The target is a putative heavy metal transporter from Gluconacetobacter diazotrophicus.

Target sequence: MNSRARAIRNGLRHRKDGAMDAITLKIGGMTCDGCASAVQKALERTNGVSTASVSMTPAPRAAVTYDPNLATPATLCTAVQDAGYDVTV

Starting minibinder sequence: PLEEMKRAVERDIRRQGSLRPIERIRRVARRVARQGFGHVAFLHRLLLRYRDKRRAREPRERIERSGRAILDALDALPPRERRALERAAAQ

Computed backbone of the complex, before any changes:
């Protein structure tokens, strides 16, 4: 057992104090009223995402809070792209 | 008929067999989308992207996400668009 595994064995503690990152994703291809919910669900299903809030005005975007140990801007973008939408940071 | 479409998509995500069931759904969606139904037009685009990912043999995780998007879009159809899609599927 190496020392990195020891912290996980001691109770599966999730440390969220100051470790969460935030990013805003610019979303394209949203042509229907139900699209915001679909984008929000796709992001919420992504490992490491804590919150996702999609806003349509002034332009479609998603504000995402995530654990940088589990997700990166690239993995968030891929999740949105796989859900059928264009995305940039 | 909507439930049958959903089951066909779910089965394809798991097995990734013949694309014939997916293509059948896509052709129906295309017909309805041409009538000006926006949610079905989006569904058609998702089906195209799913088929393209299957043909390119993309990683399973990406195909699963794309397939889930189709299921979510089917669940989100407004009643008028749902009926139009179901009617077209019965033809």
């Amino acid at each position: 057992m190496n020392s990195r595994a020891r912290a996980i064995r001691n109770g599966l503690r999730h440390r969220k104090d100051g470790a969460m990152d935030a990013i805003t994703l610019k979303i394209g291809g949203m042509t229907c009223d139900g699209c915001a919910s679909a984008v929000q669900k796709a992001l919420e299903r992504t490992n490491g995402v804590s919150t996702a809030s999609v806003s349509m005005t002034p332009a479609p975007r998603a504000a995402v809070t995530y654990d940088p140990n589990l997700a990166t801007p690239a993995t968030l973008c891929t999740a949105v792209q796989d859900a059928g939408y264009d995305v940039t940071v | 008929p909507l439930e049958e479409m959903k089951r066909a998509v779910e089965r394809d995500i798991r097995r990734q067999g013949s694309l014939r069931p997916i293509e059948r759904i896509r052709r129906v969606a295309r017909r309805v989308a041409r009538q000006g139904f926006g949610h079905v037009a989006f569904l058609h685009r998702l089906l195209l992207r799913y088929r393209d990912k299957r043909r390119a043999r993309e990683p399973r995780e990406r195909i699963e996400r794309s397939g889930r998007a189709i299921l979510d879009a089917l669940d989100a159809l407004p009643p008028r668009e749902r009926r139009a899609l179901e009617r077209a599927a019965a033809q």

Every structure and binding outcome here comes from computation, not from experiment.

The first candidate, with R62Q and D72E, is set against the starting design as the reference, and its predicted binding is inferior. In the reference, binder helix 4 makes two salt bridges from these positions: Arg62 to target Asp82, while also resting against Thr78, and Asp72 to target Arg45. The candidate cannot be placed reliably on the target. Glutamine gives up a charge whereas glutamate keeps one, so position 62 is the likelier cause.

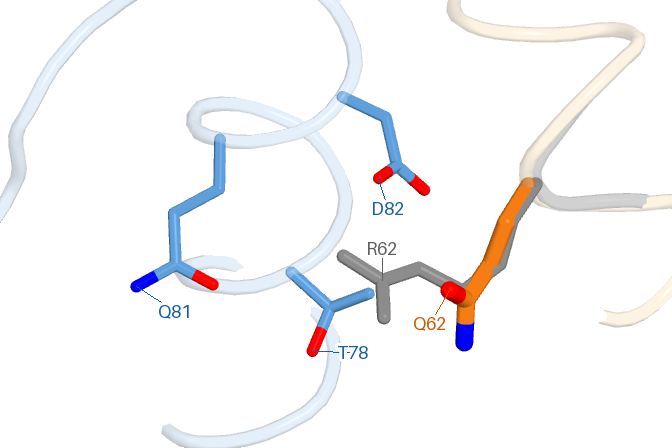
R62Q near target Thr78, Gln81 and Asp82, with the old side chain gray, the new one orange and target residues blue. Dashes in these pictures mark polar contacts in a single prediction; the discussion ignores those that don't recur across predictions.

On the next prediction, E4R would make binding no different. Glu4, in binder helix 1, has no lasting contact with the target, which may explain why reversing its charge matters little, although the candidate's pose is uncertain. The reference stays.

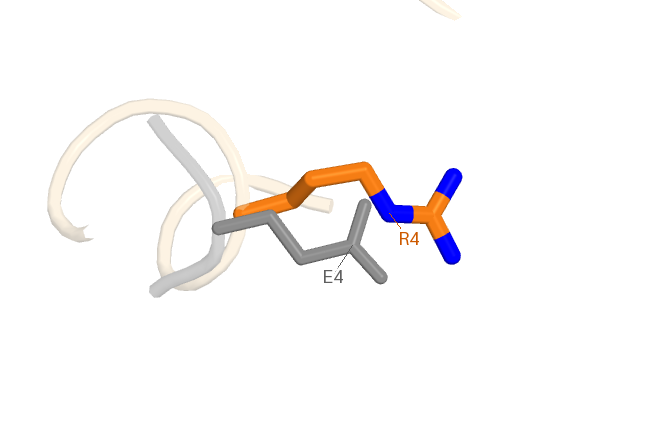
E4R, with no target residue close enough to draw.

The predicted affinity with R62K alone is compromised. Lysine keeps the positive charge that faces target Asp82, yet no dependable pose emerges. Arginine's longer reach and flat, hydrogen-bonding guanidinium group may be needed to engage Asp82 while lying against Thr78.

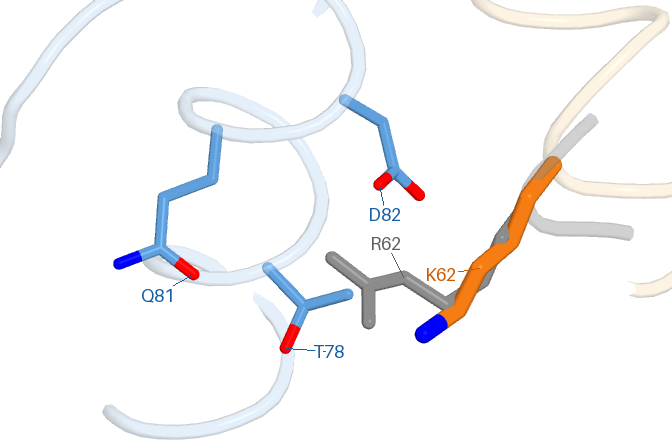
R62K near target Thr78, Gln81 and Asp82.

Modelled binding after R20E and R34E is on par with that of the reference, which is kept. Neither arginine, both in binder helix 2, touches the target consistently. Their charges seem to matter little, though the candidate's placement is in doubt.

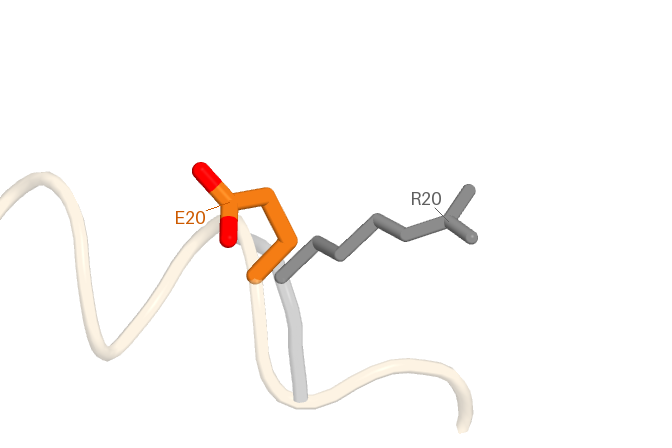
R20E, with no target residue near enough to show.

Bearing R65M, the binder is predicted to bind less strongly. Arg65, in helix 4, lies against target Ala79 and forms another salt bridge to Asp82. Methionine is long and flexible but uncharged, so nonpolar bulk appears a poor substitute for the ion pair. Its own contacts are unresolved.

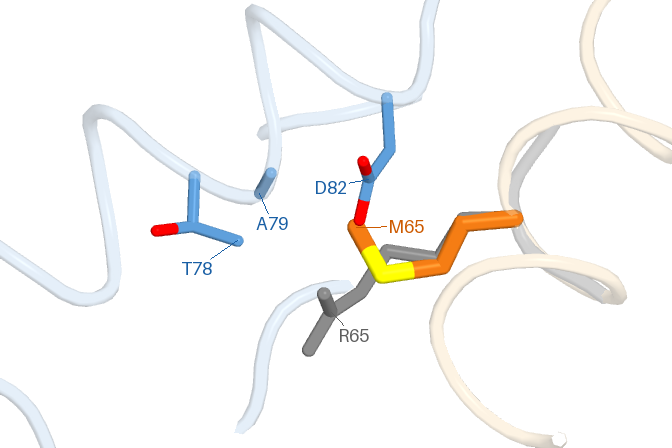
R65M near target Thr78, Ala79 and Asp82.

For this binder, R45F with R65L is expected to hinder binding. The binder's own Arg45, in helix 3, only grazes target Thr31, while leucine at 65 again removes a charge from beside Asp82. That loss could suffice, given the methionine result, but the pose is unreliable and the effect of Phe45 cannot be separated.

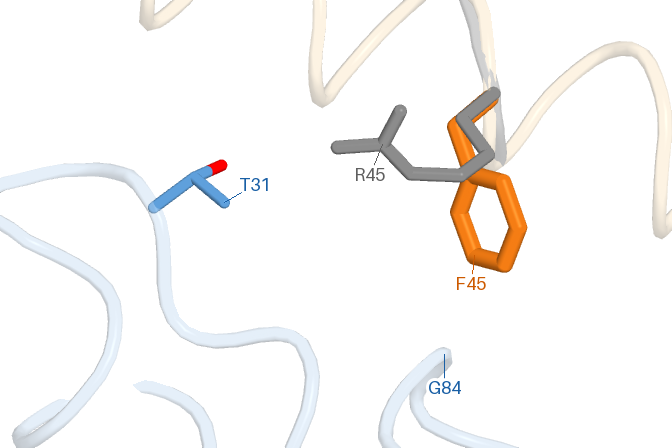
R45F near target Thr31 and Gly84.

A candidate with H39K and D72E is compared with the reference, and its computed binding is inferior. His39, in binder helix 3, rests on Cys32 in a target loop, and a flexible lysine may cover that residue less well than a compact ring. With no settled pose, and the partner of target Arg45 also changed, this remains an inference.

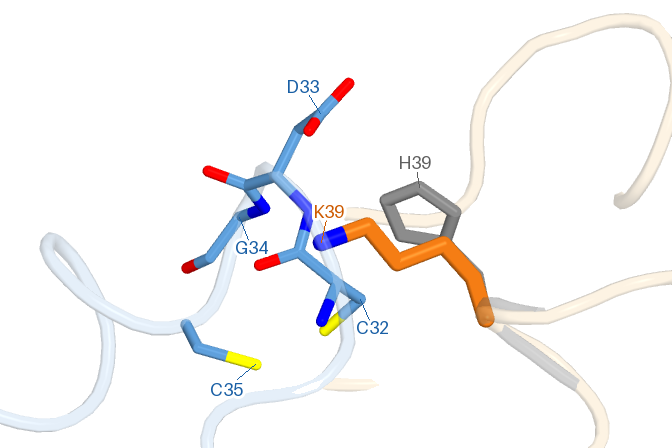
H39K near target Cys32, Asp33, Gly34 and Cys35.

By prediction, I13P and D72E would leave binding unchanged. Binder position 13, in helix 1, stays clear of the target as either residue, and Glu72 keeps the salt bridge that Asp72 makes with target Arg45. Glutamate therefore looks tolerable, pointing to R62Q and H39K as the trouble in the earlier pairs. Neither mutation is adopted here.

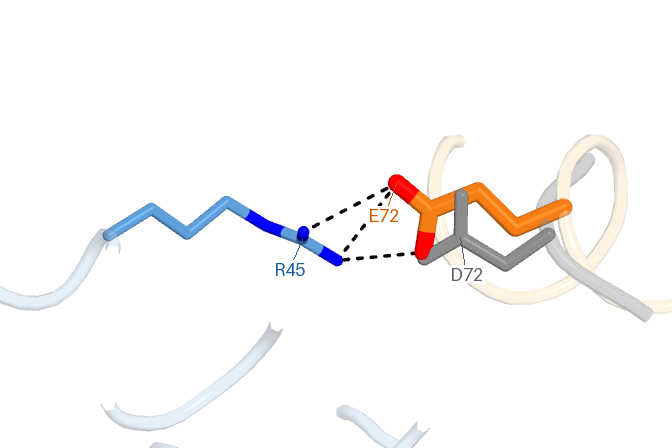
D72E beside target Arg45.

With H39D and F42Y, computed affinity is compromised. In the reference, binder His39 and Phe42 both lean on target Cys32, and Phe42 also meets Tyr85. The mutations bring a charge and a hydroxyl to this patch, either of which could be costly to bury, but the model offers no trustworthy pose to check.

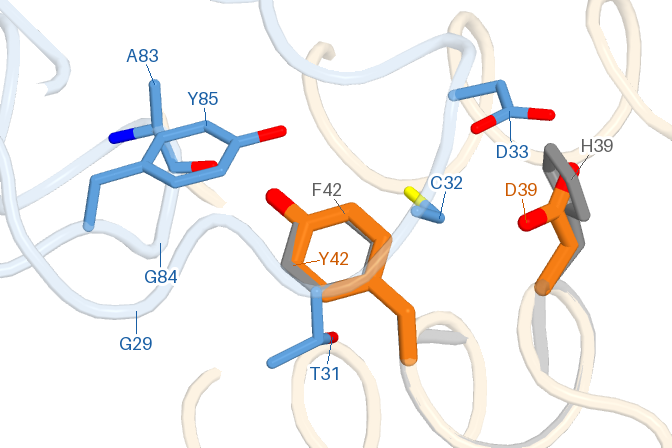
H39D and F42Y near target residues including Cys32, Asp33, Gly84 and Tyr85.

Predicted binding after R62V and S66N is worse than that of the reference. Valine cannot reproduce the salt bridge from binder Arg62 to target Asp82, while asparagine replaces a serine that only brushes the same aspartate. The complex is poorly defined. The result fits the other losses of Arg62 and says little about Asn66.

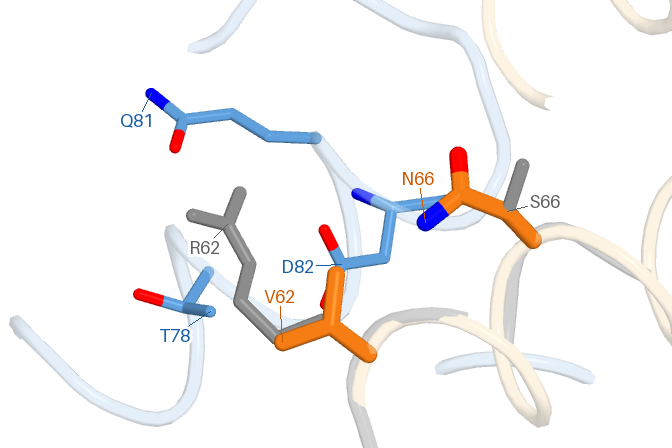
R62V and S66N near target Thr78, Gln81 and Asp82.

Carrying Q16L, R49K and K53L, the binder is predicted to bind more strongly, and this candidate becomes the reference. In binder helix 3, Arg49 lies on target Gly84 and hydrogen-bonds to its backbone, whereas Lys49 settles against Asp82. Leu53 gives up the salt bridge from Lys53 and hardly reaches Asp82. Binder position 16, in a loop, makes no regular target contact before or after. Lys49 may be better placed beside the aspartate, but with two polar contacts lost, the gain is not readily explained or assigned.

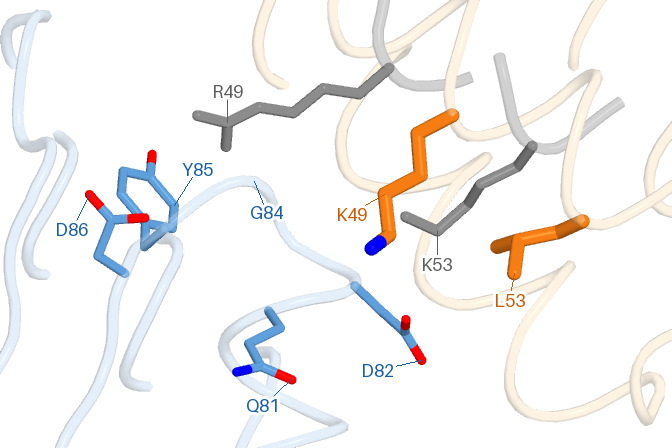
R49K and K53L near target Gln81, Asp82, Gly84, Tyr85 and Asp86.

In the model, F42L with R62K hinders binding severely. Binder Phe42 now lies across target Gly84 and Tyr85, and Arg62 still engages Thr78 and Asp82. The candidate has no credible pose. R62K is already unfavorable alone in the starting design, and losing the broad aromatic face at 42 may add to the damage.

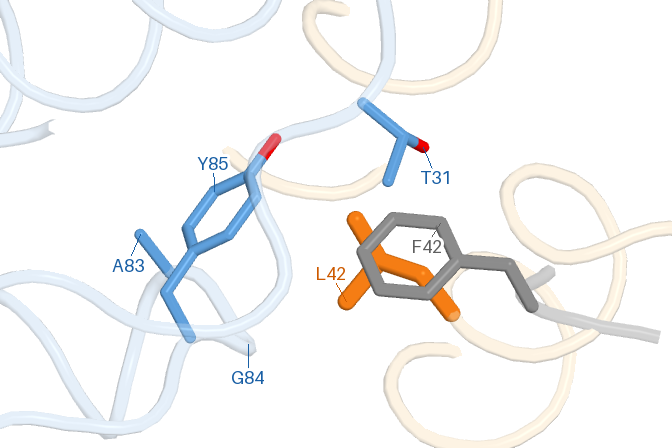
F42L near target Thr31, Ala83, Gly84 and Tyr85.

Set against the reference, the candidate with Q35L and R45K shows superior predicted binding and replaces it. Binder Arg45 scarcely touches target Gly84, but Lys45 hydrogen-bonds to its backbone, the kind of contact lost with Arg49. An exposed loop carbonyl is a natural partner for lysine's amino group. This is a plausible source of the gain, although Q35L, in helix 2 and without stable target contact, is not tested separately.

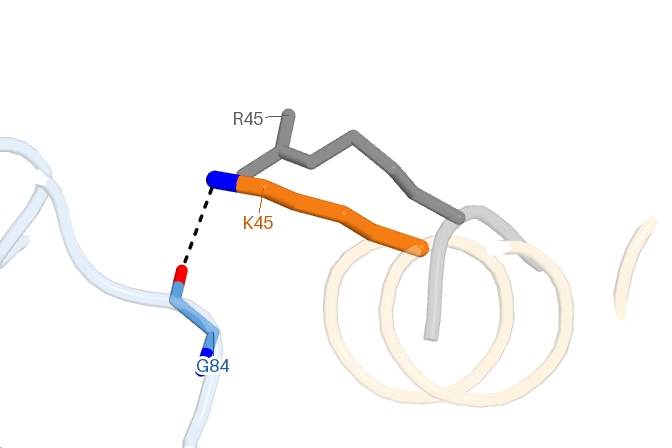
R45K beside target Gly84.

On this prediction, S66T would make binding stronger, and it is carried forward. Binder Ser66, in helix 4, makes only glancing contact with target Asp82, while Thr66 hydrogen-bonds to that residue's backbone. Both have a hydroxyl, so threonine's extra methyl probably helps hold it in a useful orientation. Here the gain belongs to a single mutation.

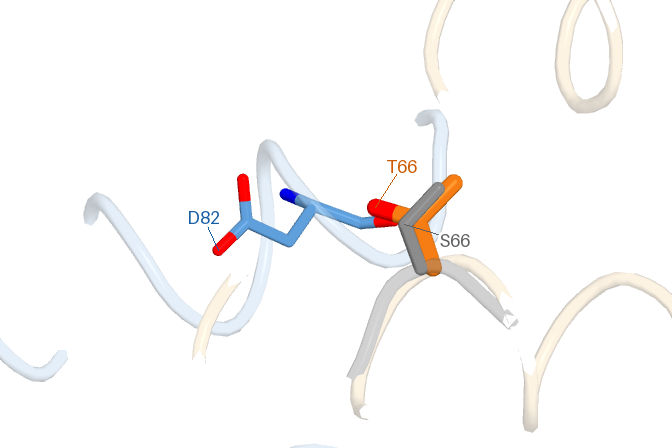
S66T beside target Asp82.

The modelled affinity with K49R, R65Y and T66I is heavily compromised. All three binder positions meet target Asp82 in the reference: Lys49, which by now also rests on Gln81, and Arg65 through salt bridges, and Thr66 through its backbone hydrogen bond. Tyrosine lacks the charge and isoleucine the hydroxyl, and arginine at 49 earlier sat on Gly84 instead. Disrupting this cluster is the likely cause, though no firm pose shows how.

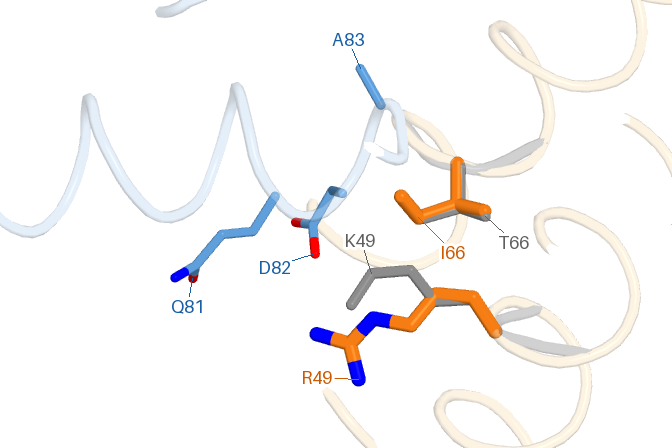
K49R and T66I near target Gln81, Asp82 and Ala83.

Computed binding after I13A and D72E is better than that of the reference, and both are kept. Binder Ala13, like Ile13, has no persistent target contact, and Glu72 preserves the salt bridge to target Arg45. The contacts do not explain the gain. D72E is neutral alongside I13P in the starting design, so the difference could come from alanine, which suits a helix better than proline, or from the mutations adopted since.

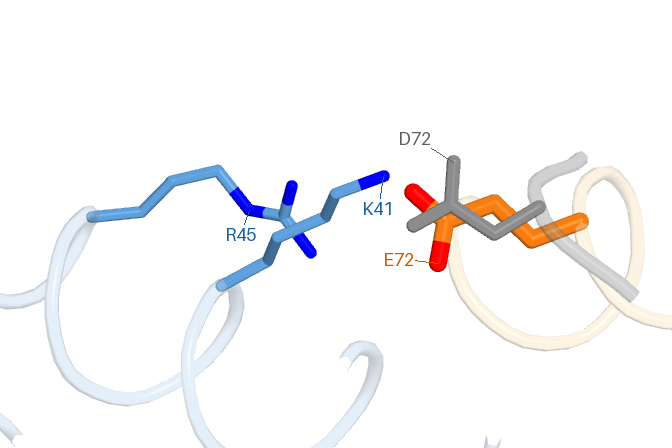
D72E near target Lys41 and Arg45.

This candidate is the best overall, with a confidently modelled interface and far better predicted binding than the start. It carries I13A, Q16L, Q35L, R45K, R49K, K53L, S66T and D72E.

Final sequence: PLEEMKRAVERDARRLGSLRPIERIRRVARRVARLGFGHVAFLHKLLLKYRDLRRAREPRERIERTGRAILEALDALPPRERRALERAAAQ

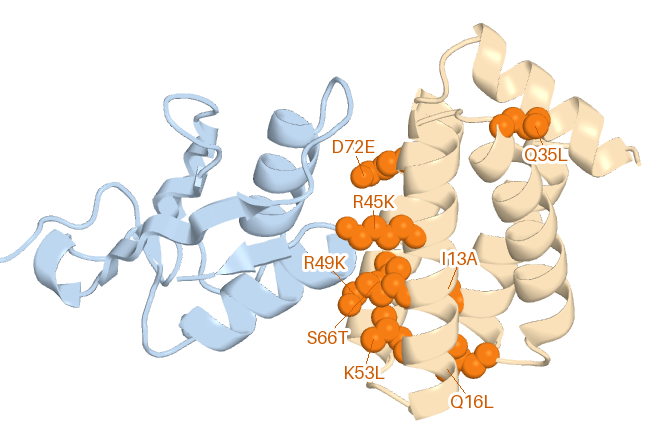
The final complex, with the target pale blue, the binder pale orange and side chains that differ from the start as orange spheres.

The predictions favor a binder that surrounds target Asp82 with positive charge, from Lys49, Arg62 and Arg65, and reaches its backbone with the hydroxyl of Thr66. These long side chains also lie against target Thr78, Ala79 and Gln81, while the small binder Ala69 sits on Ala83. On the target loops, the favored arrangement has binder His39 on Cys32, Phe42 on Gly84 and Tyr85, and Lys45 bonding to the Gly84 backbone, though these positions are only varied alongside others. Target Arg45 pairs with either acidic residue at binder position 72; the like charge of binder Arg68 nearby remains untested.

The predictions argue against replacing binder Arg62, even with lysine, and against uncharged residues at 65. Every candidate that alters the rings at 39 or 42 also fares worse. The salt bridge from Lys53 appears dispensable when Lys49 is present, and the charge reversals tried away from the interface bring no predicted benefit.